Biochemist: An isoleucine sits among leucines and lysines on a helix near the N-terminus of our target, the Clostridium sporulation transcriptional regulator SpoIIID. The binder is a 71-residue minibinder.

Target sequence: MKSKLIEKNKRILKEAQFMVDGKHTLRTTARHFNVSKSAVHLDVTKDLKKLNYPLYLEVQKVIAFNKSQRAKRAGLGMKKRKENSNVEK

Starting design: SERAFIAPIDSRGTADGRIPDTGERVTLTLDPAEVRPDTTLTAPIDPRRRVELVPVKVGKTLYAVGVVRPQ

Structure prediction before any mutation:
Amino acid sequence: MKSKLIEKNKRILKEAQFMVDGKHTLRTTARHFNVSKSAVHLDVTKDLKKLNYPLYLEVQKVIAFNKSQRAKRAGLGMKKRKENSNVEK
Amino acid sequence: SERAFIAPIDSRGTADGRIPDTGERVTLTLDPAEVRPDTTLTAPIDPRRRVELVPVKVGKTLYAVGVVRPQ
Repeated sequence: MKSKLIEKNKRILKEAQFMVDGKHTLRTTARHFNVSKSAVHLDVTKDLKKLNYPLYLEVQKVIAFNKSQRAKRAGLGMKKRKENSNVEK
Repeated sequence: SERAFIAPIDSRGTADGRIPDTGERVTLTLDPAEVRPDTTLTAPIDPRRRVELVPVKVGKTLYAVGVVRPQ
């Protein structure tokens, strides 16, 4: 009595909850569920929107948050100048 | 082809939702004593259709995650 659609939709809901609970990235989520990153992305964008719209919105916030954190980390790495360096003369 | 059914299950075992593909409203009555995560349940819609489902915990809510089947 096991439907592949039931199992897929169950996994999608669990992926979404995992992402929301821990602000996990698509990559971390894919690793946790042993599926591809592409599969997780489709699960939480295309399919989840129809299955559970409020949870879809929460996941979109997590994706945006994680994207923002990567941008800050990249900018922070470029901004390492220190004012207390000695002047060359 | 299979039609998905997904709806929250209340404390009385009632799952009231819509089939996403068609918009048809469906109300299932489940035995609350049988509603447990990851168990397979079956509930009739009408004499010609039933829903085969698994309760799935999402946050604090159990969801009936199912498919509509004939008979």

How do they meet?

Structural biologist: That isoleucine, target Ile6, lies against binder Val54, Val65 and Val67, on strands 5 and 6. Binder Asp38 forms a salt bridge with target Lys10, and the backbone of binder Lys57 hydrogen-bonds to target Lys14. All structures and binding effects here are model predictions, so experiments might show something different.

Biochemist: The starting design is our current lead. What would you anticipate from the binder mutation G66F?

Structural biologist: A decline in predicted binding. Gly66, on strand 6, only grazes target Ile6, and the phenylalanine finds no lasting partner. Binder Ile6 gains a backbone hydrogen bond with target Leu51, and binder Val56 reaches target Leu13. However, the Lys57 bond goes, and binder Val67 leaves target Ser3.

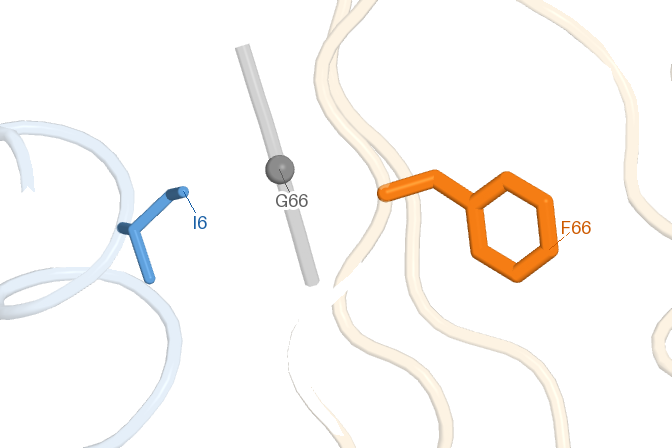
G66F beside target Ile6, with the old residue in gray, the new side chain in orange and the target in blue. Throughout, dashed lines are the polar contacts of just the one model drawn; the text follows the consensus of the predictions, so the two can differ.

Biochemist: Does the V56I variant bind less well than the current lead?

Structural biologist: Yes, it is predicted to. Val56, on strand 5, rests against target Lys10 and Lys14, whereas isoleucine keeps only Lys10. Lysine stems offer a nonpolar surface, and the smaller valine may fit between them better.

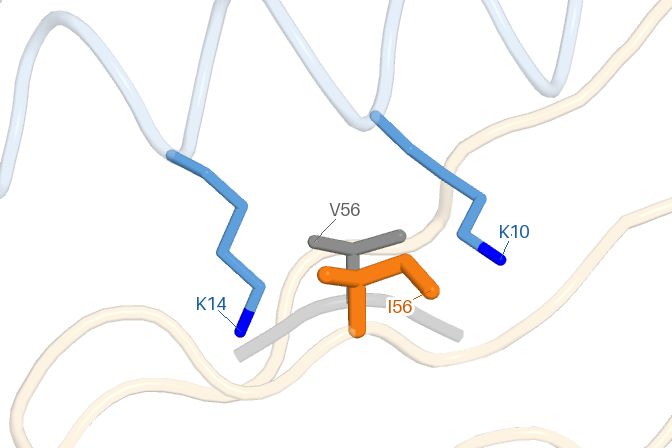
V56I with target Lys10 and Lys14.

Biochemist: Would L53R be expected to raise or lower binding?

Structural biologist: Neither; it would likely stay level. Leu53, on strand 5, just brushes target Ile6, and arginine makes no stable contact. The backbone of binder Ile6 gains hydrogen bonds to target Leu51 and Asn52, and binder Val56 meets target Leu13. That may offset losing the Lys57 bond and binder Val67's contact with target Ser3.

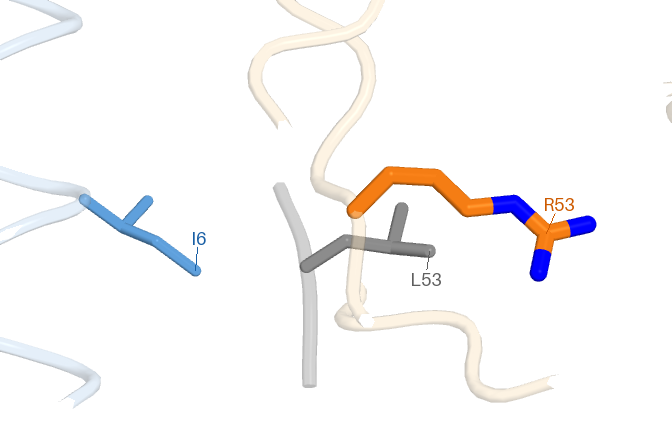
L53R near target Ile6.

Biochemist: How do you rate L53I: helps, hurts or neutral?

Structural biologist: It hurts modelled binding. The faint touch on target Ile6 disappears, along with the Lys57 bond. Arginine loses both without penalty, so these contacts don't explain the decline.

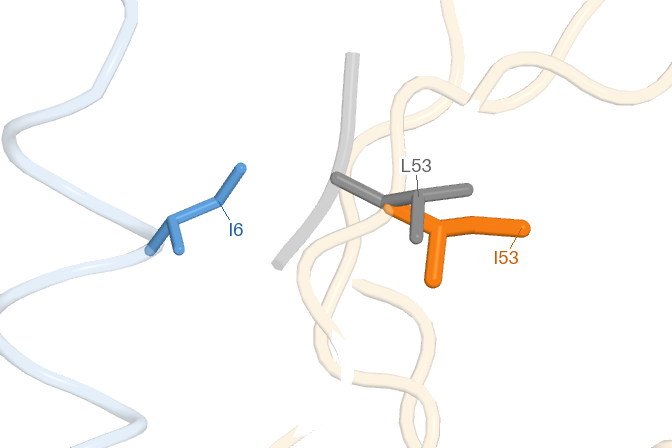
L53I near target Ile6.

Biochemist: Tell me whether R69H leaves binding better or worse.

Structural biologist: Neither; predicted binding looks about equal. Arg69, on strand 6, only skims target Ser3, so there is probably little to lose when histidine fails to hold that contact.

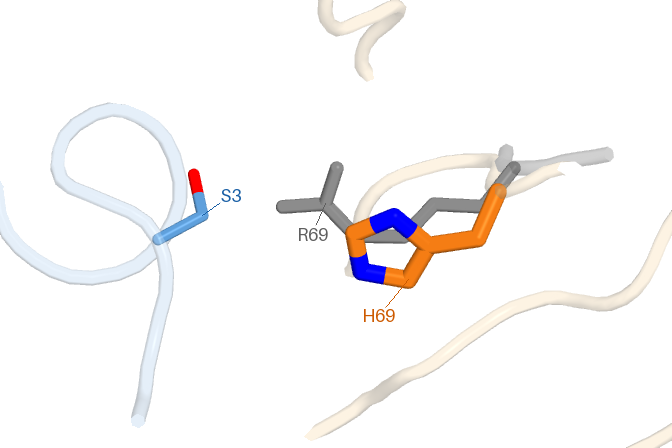
R69H beside target Ser3.

Biochemist: What would you anticipate from D16T?

Structural biologist: Essentially no change in computed binding. On strand 2, neither aspartate nor threonine engages the target consistently, so that charge appears dispensable.

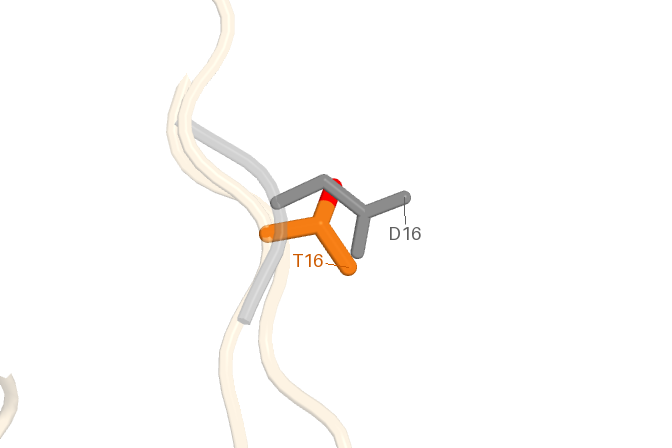
D16T, with no target residue near enough to draw.

Biochemist: Does the E2D variant bind less well?

Structural biologist: No, about as well, by prediction. Glu2, in a loop, hydrogen-bonds to target Ser3. The shorter aspartate keeps the charge but only grazes target Ser3 and Leu5, which suggests the bond itself is not essential.

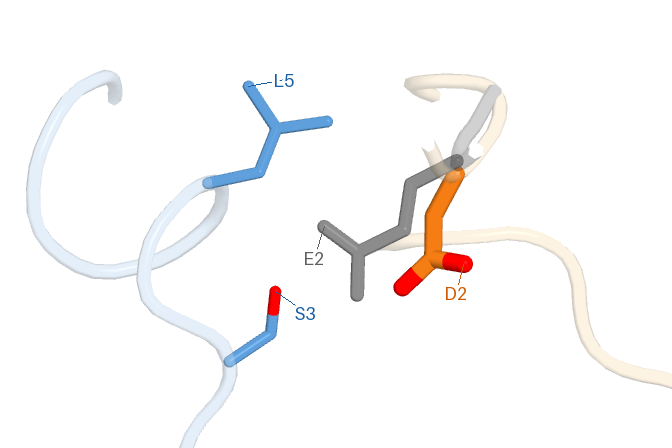
E2D with target Ser3 and Leu5.

Biochemist: Should we expect L53F to raise or lower binding?

Structural biologist: Neither, in the model. The aromatic ring brushes target Ile6 as lightly as leucine does, so its extra bulk seems to add no useful packing.

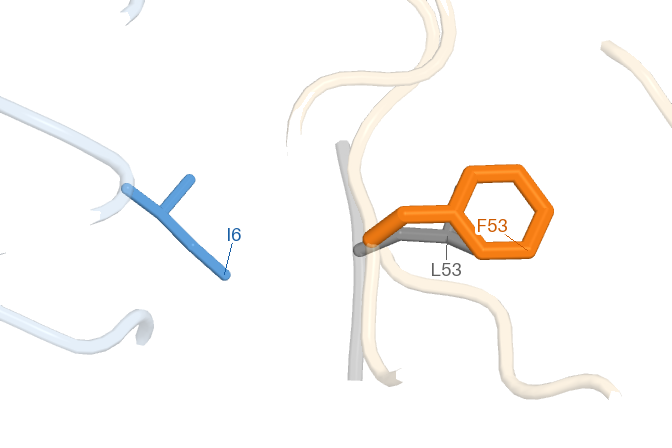
L53F near target Ile6.

Biochemist: Is E2K helpful, harmful or neutral?

Structural biologist: Harmful to predicted binding. Lysine loses the hydrogen bond to target Ser3 and finds no replacement, while binder Val67 comes away from target Ser3 and Ile6. Since aspartate is tolerated, the reversed charge or the lost packing is a likelier cause than the missing bond.

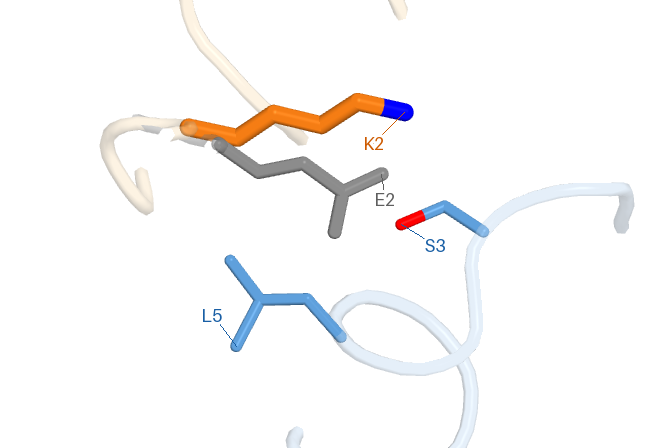
E2K with target Ser3 and Leu5.

Biochemist: Does V67N leave binding better or worse than in the current lead?

Structural biologist: Worse, as modelled. Val67, on strand 6, nestles against target Ser3, Leu5 and Ile6. Asparagine hydrogen-bonds to Ser3 and stays on Ile6, but gives up Leu5. A polar amide probably suits this largely greasy patch less well.

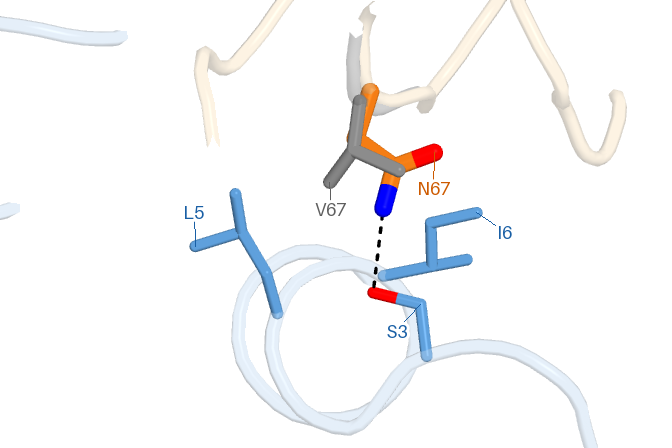
V67N with target Ser3, Leu5 and Ile6.

Biochemist: And what would you anticipate from V67P?

Structural biologist: A large predicted decline. Where valine covers target Ser3, Leu5 and Ile6, the proline variant cannot be placed reliably on the target at all. Proline lacks a backbone NH and restricts the chain, so it may distort strand 6.

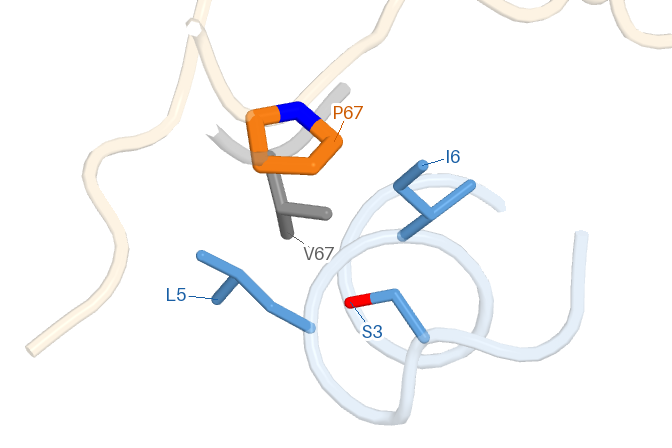
V67P with target Ser3, Leu5 and Ile6.

Biochemist: Does the V58A variant bind less well?

Structural biologist: No, computed binding is similar. Val58, on strand 5, leans on target Leu13, and alanine touches both Leu13 and target Gln17. The Lys57 bond and binder Val67's contact with target Ser3 are lost, so the changes may balance. The starting design remains the current lead.

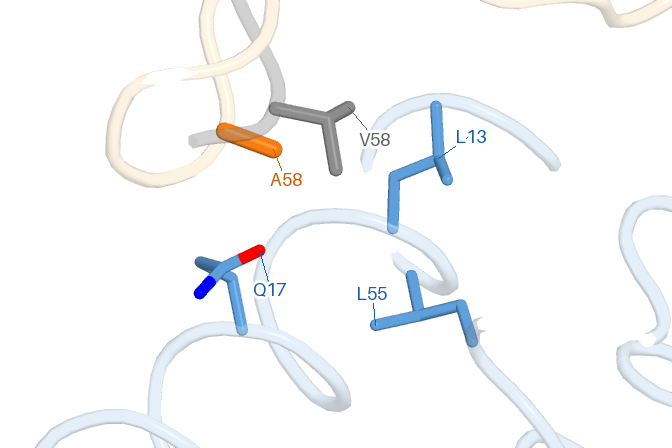
V58A with target Leu13, Gln17 and Leu55.

Biochemist: Would I6V, at the binder's own Ile6, be expected to raise or lower binding?

Structural biologist: Raise it, most likely. This strand 1 isoleucine contacts target Asn9 and Leu51, and valine keeps only Leu51. Binder Ala4 now settles on target Leu5, while binder Val67 leaves target Ser3. A shorter side chain may let the strand sit more snugly. This variant becomes the current lead.

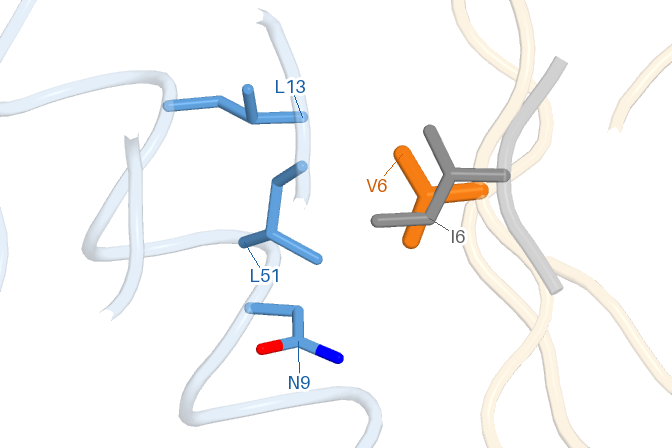
Binder I6V with target Asn9, Leu13 and Leu51.

Biochemist: With I6V carried forward, how do you rate P20I?

Structural biologist: It helps predicted binding greatly. Pro20, in a loop, has no persistent contact, but isoleucine lies against target Lys50 and Leu51, plausibly because it suits their nonpolar surfaces. Binder Asp21 also gains a salt bridge with Lys50, and the backbone of binder Gly59 hydrogen-bonds to target Gln17. The current lead now carries both mutations.

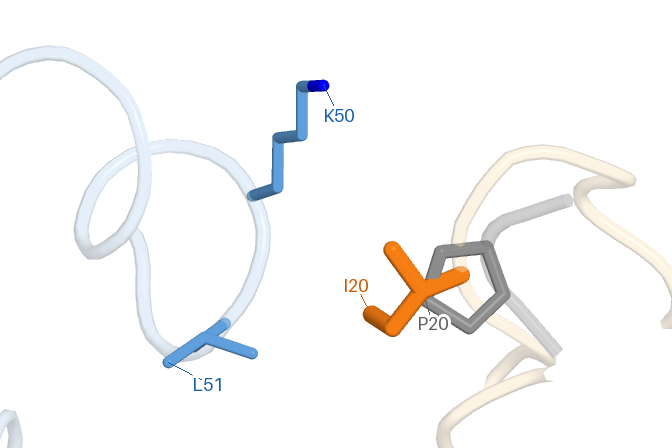
P20I with target Lys50 and Leu51.

Biochemist: Tell me whether L53K leaves that lead better or worse.

Structural biologist: Far worse, by prediction. Leucine only skims target Ile6, yet with lysine no dependable binding arrangement emerges. Arginine is tolerated in the starting design, so charge alone is an unconvincing explanation, and the cause is unclear.

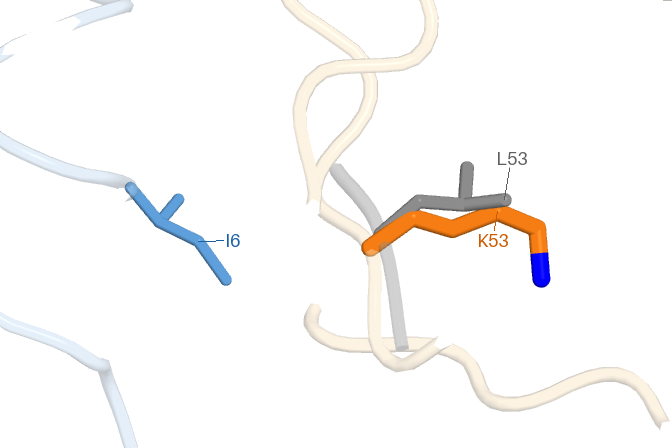
L53K near target Ile6.

Biochemist: What would you anticipate from a trial of T29R?

Structural biologist: Essentially no change in expected binding. Threonine on strand 3 has no regular partner on the target, and even the long arginine finds none. The current lead stands.

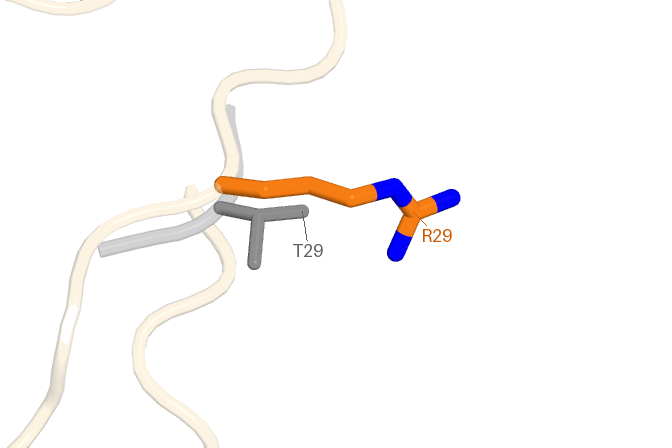
T29R, with no target residue near enough to draw.

Biochemist: Does the P55F variant bind less well than the current lead?

Structural biologist: Yes, far less well in the model. Neither residue holds a target contact, but the nearby Lys57 bond is lost. That loss is tolerated elsewhere, so it hardly explains the size of the drop. Pro55 may instead shape strand 5, positioning binder Val54 and Val56.

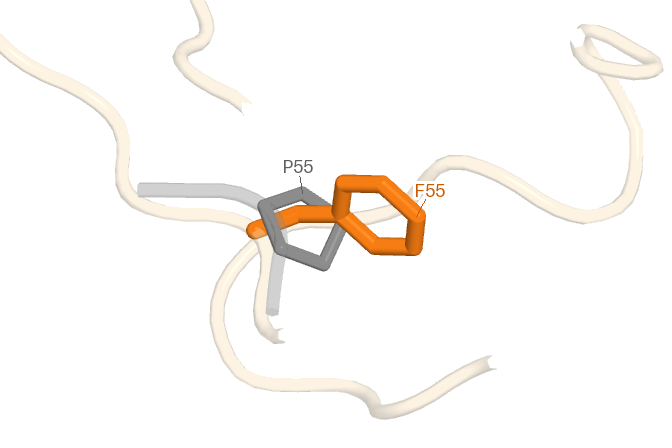
P55F, with no target residue near enough to draw.

Biochemist: Which design comes out best overall?

Structural biologist: The one carrying I6V and P20I. It is predicted to bind far better than the start, with a confidently modelled interface.

Final design: SERAFVAPIDSRGTADGRIIDTGERVTLTLDPAEVRPDTTLTAPIDPRRRVELVPVKVGKTLYAVGVVRPQ

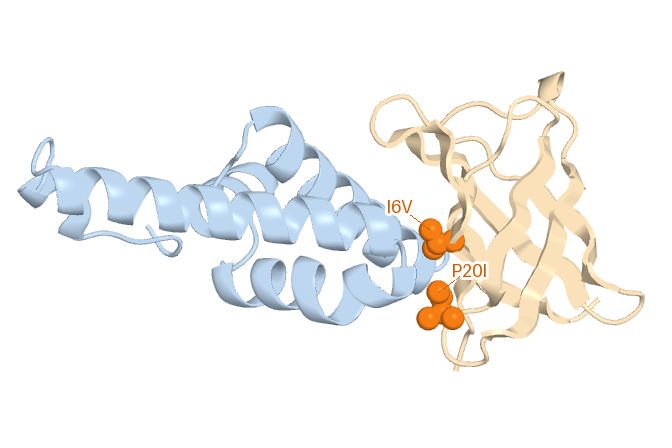
The final complex, with the target in pale blue, the binder in pale orange and the I6V and P20I side chains as orange spheres.

Biochemist: So what does this target want from a binder?

Structural biologist: The predictions favor compact nonpolar side chains along the target's N-terminal helix: binder Val54, Val65 and Val67 around target Ile6, binder Ala4 on target Leu5, and binder Val56 on target Lys10. Valine or alanine serves at binder position 58. They also favor covering target Leu51 with binder Val6 and Ile20, the latter giving the largest gain.

Polar contacts border this core. Binder Asp21 and Asp38 pair with target Lys50 and Lys10, binder Tyr63 hydrogen-bonds to target Asn52, and the binder backbone bonds to target Lys14 and Gln17, though no trial isolates these contributions. Either acidic residue suits binder position 2.

In the binder, the predictions argue against lysine at 2, isoleucine or lysine at 53, isoleucine at 56, and asparagine or proline at 67. They also favor keeping Pro55 and Gly66 over phenylalanine, even though those residues make little or no contact with the target.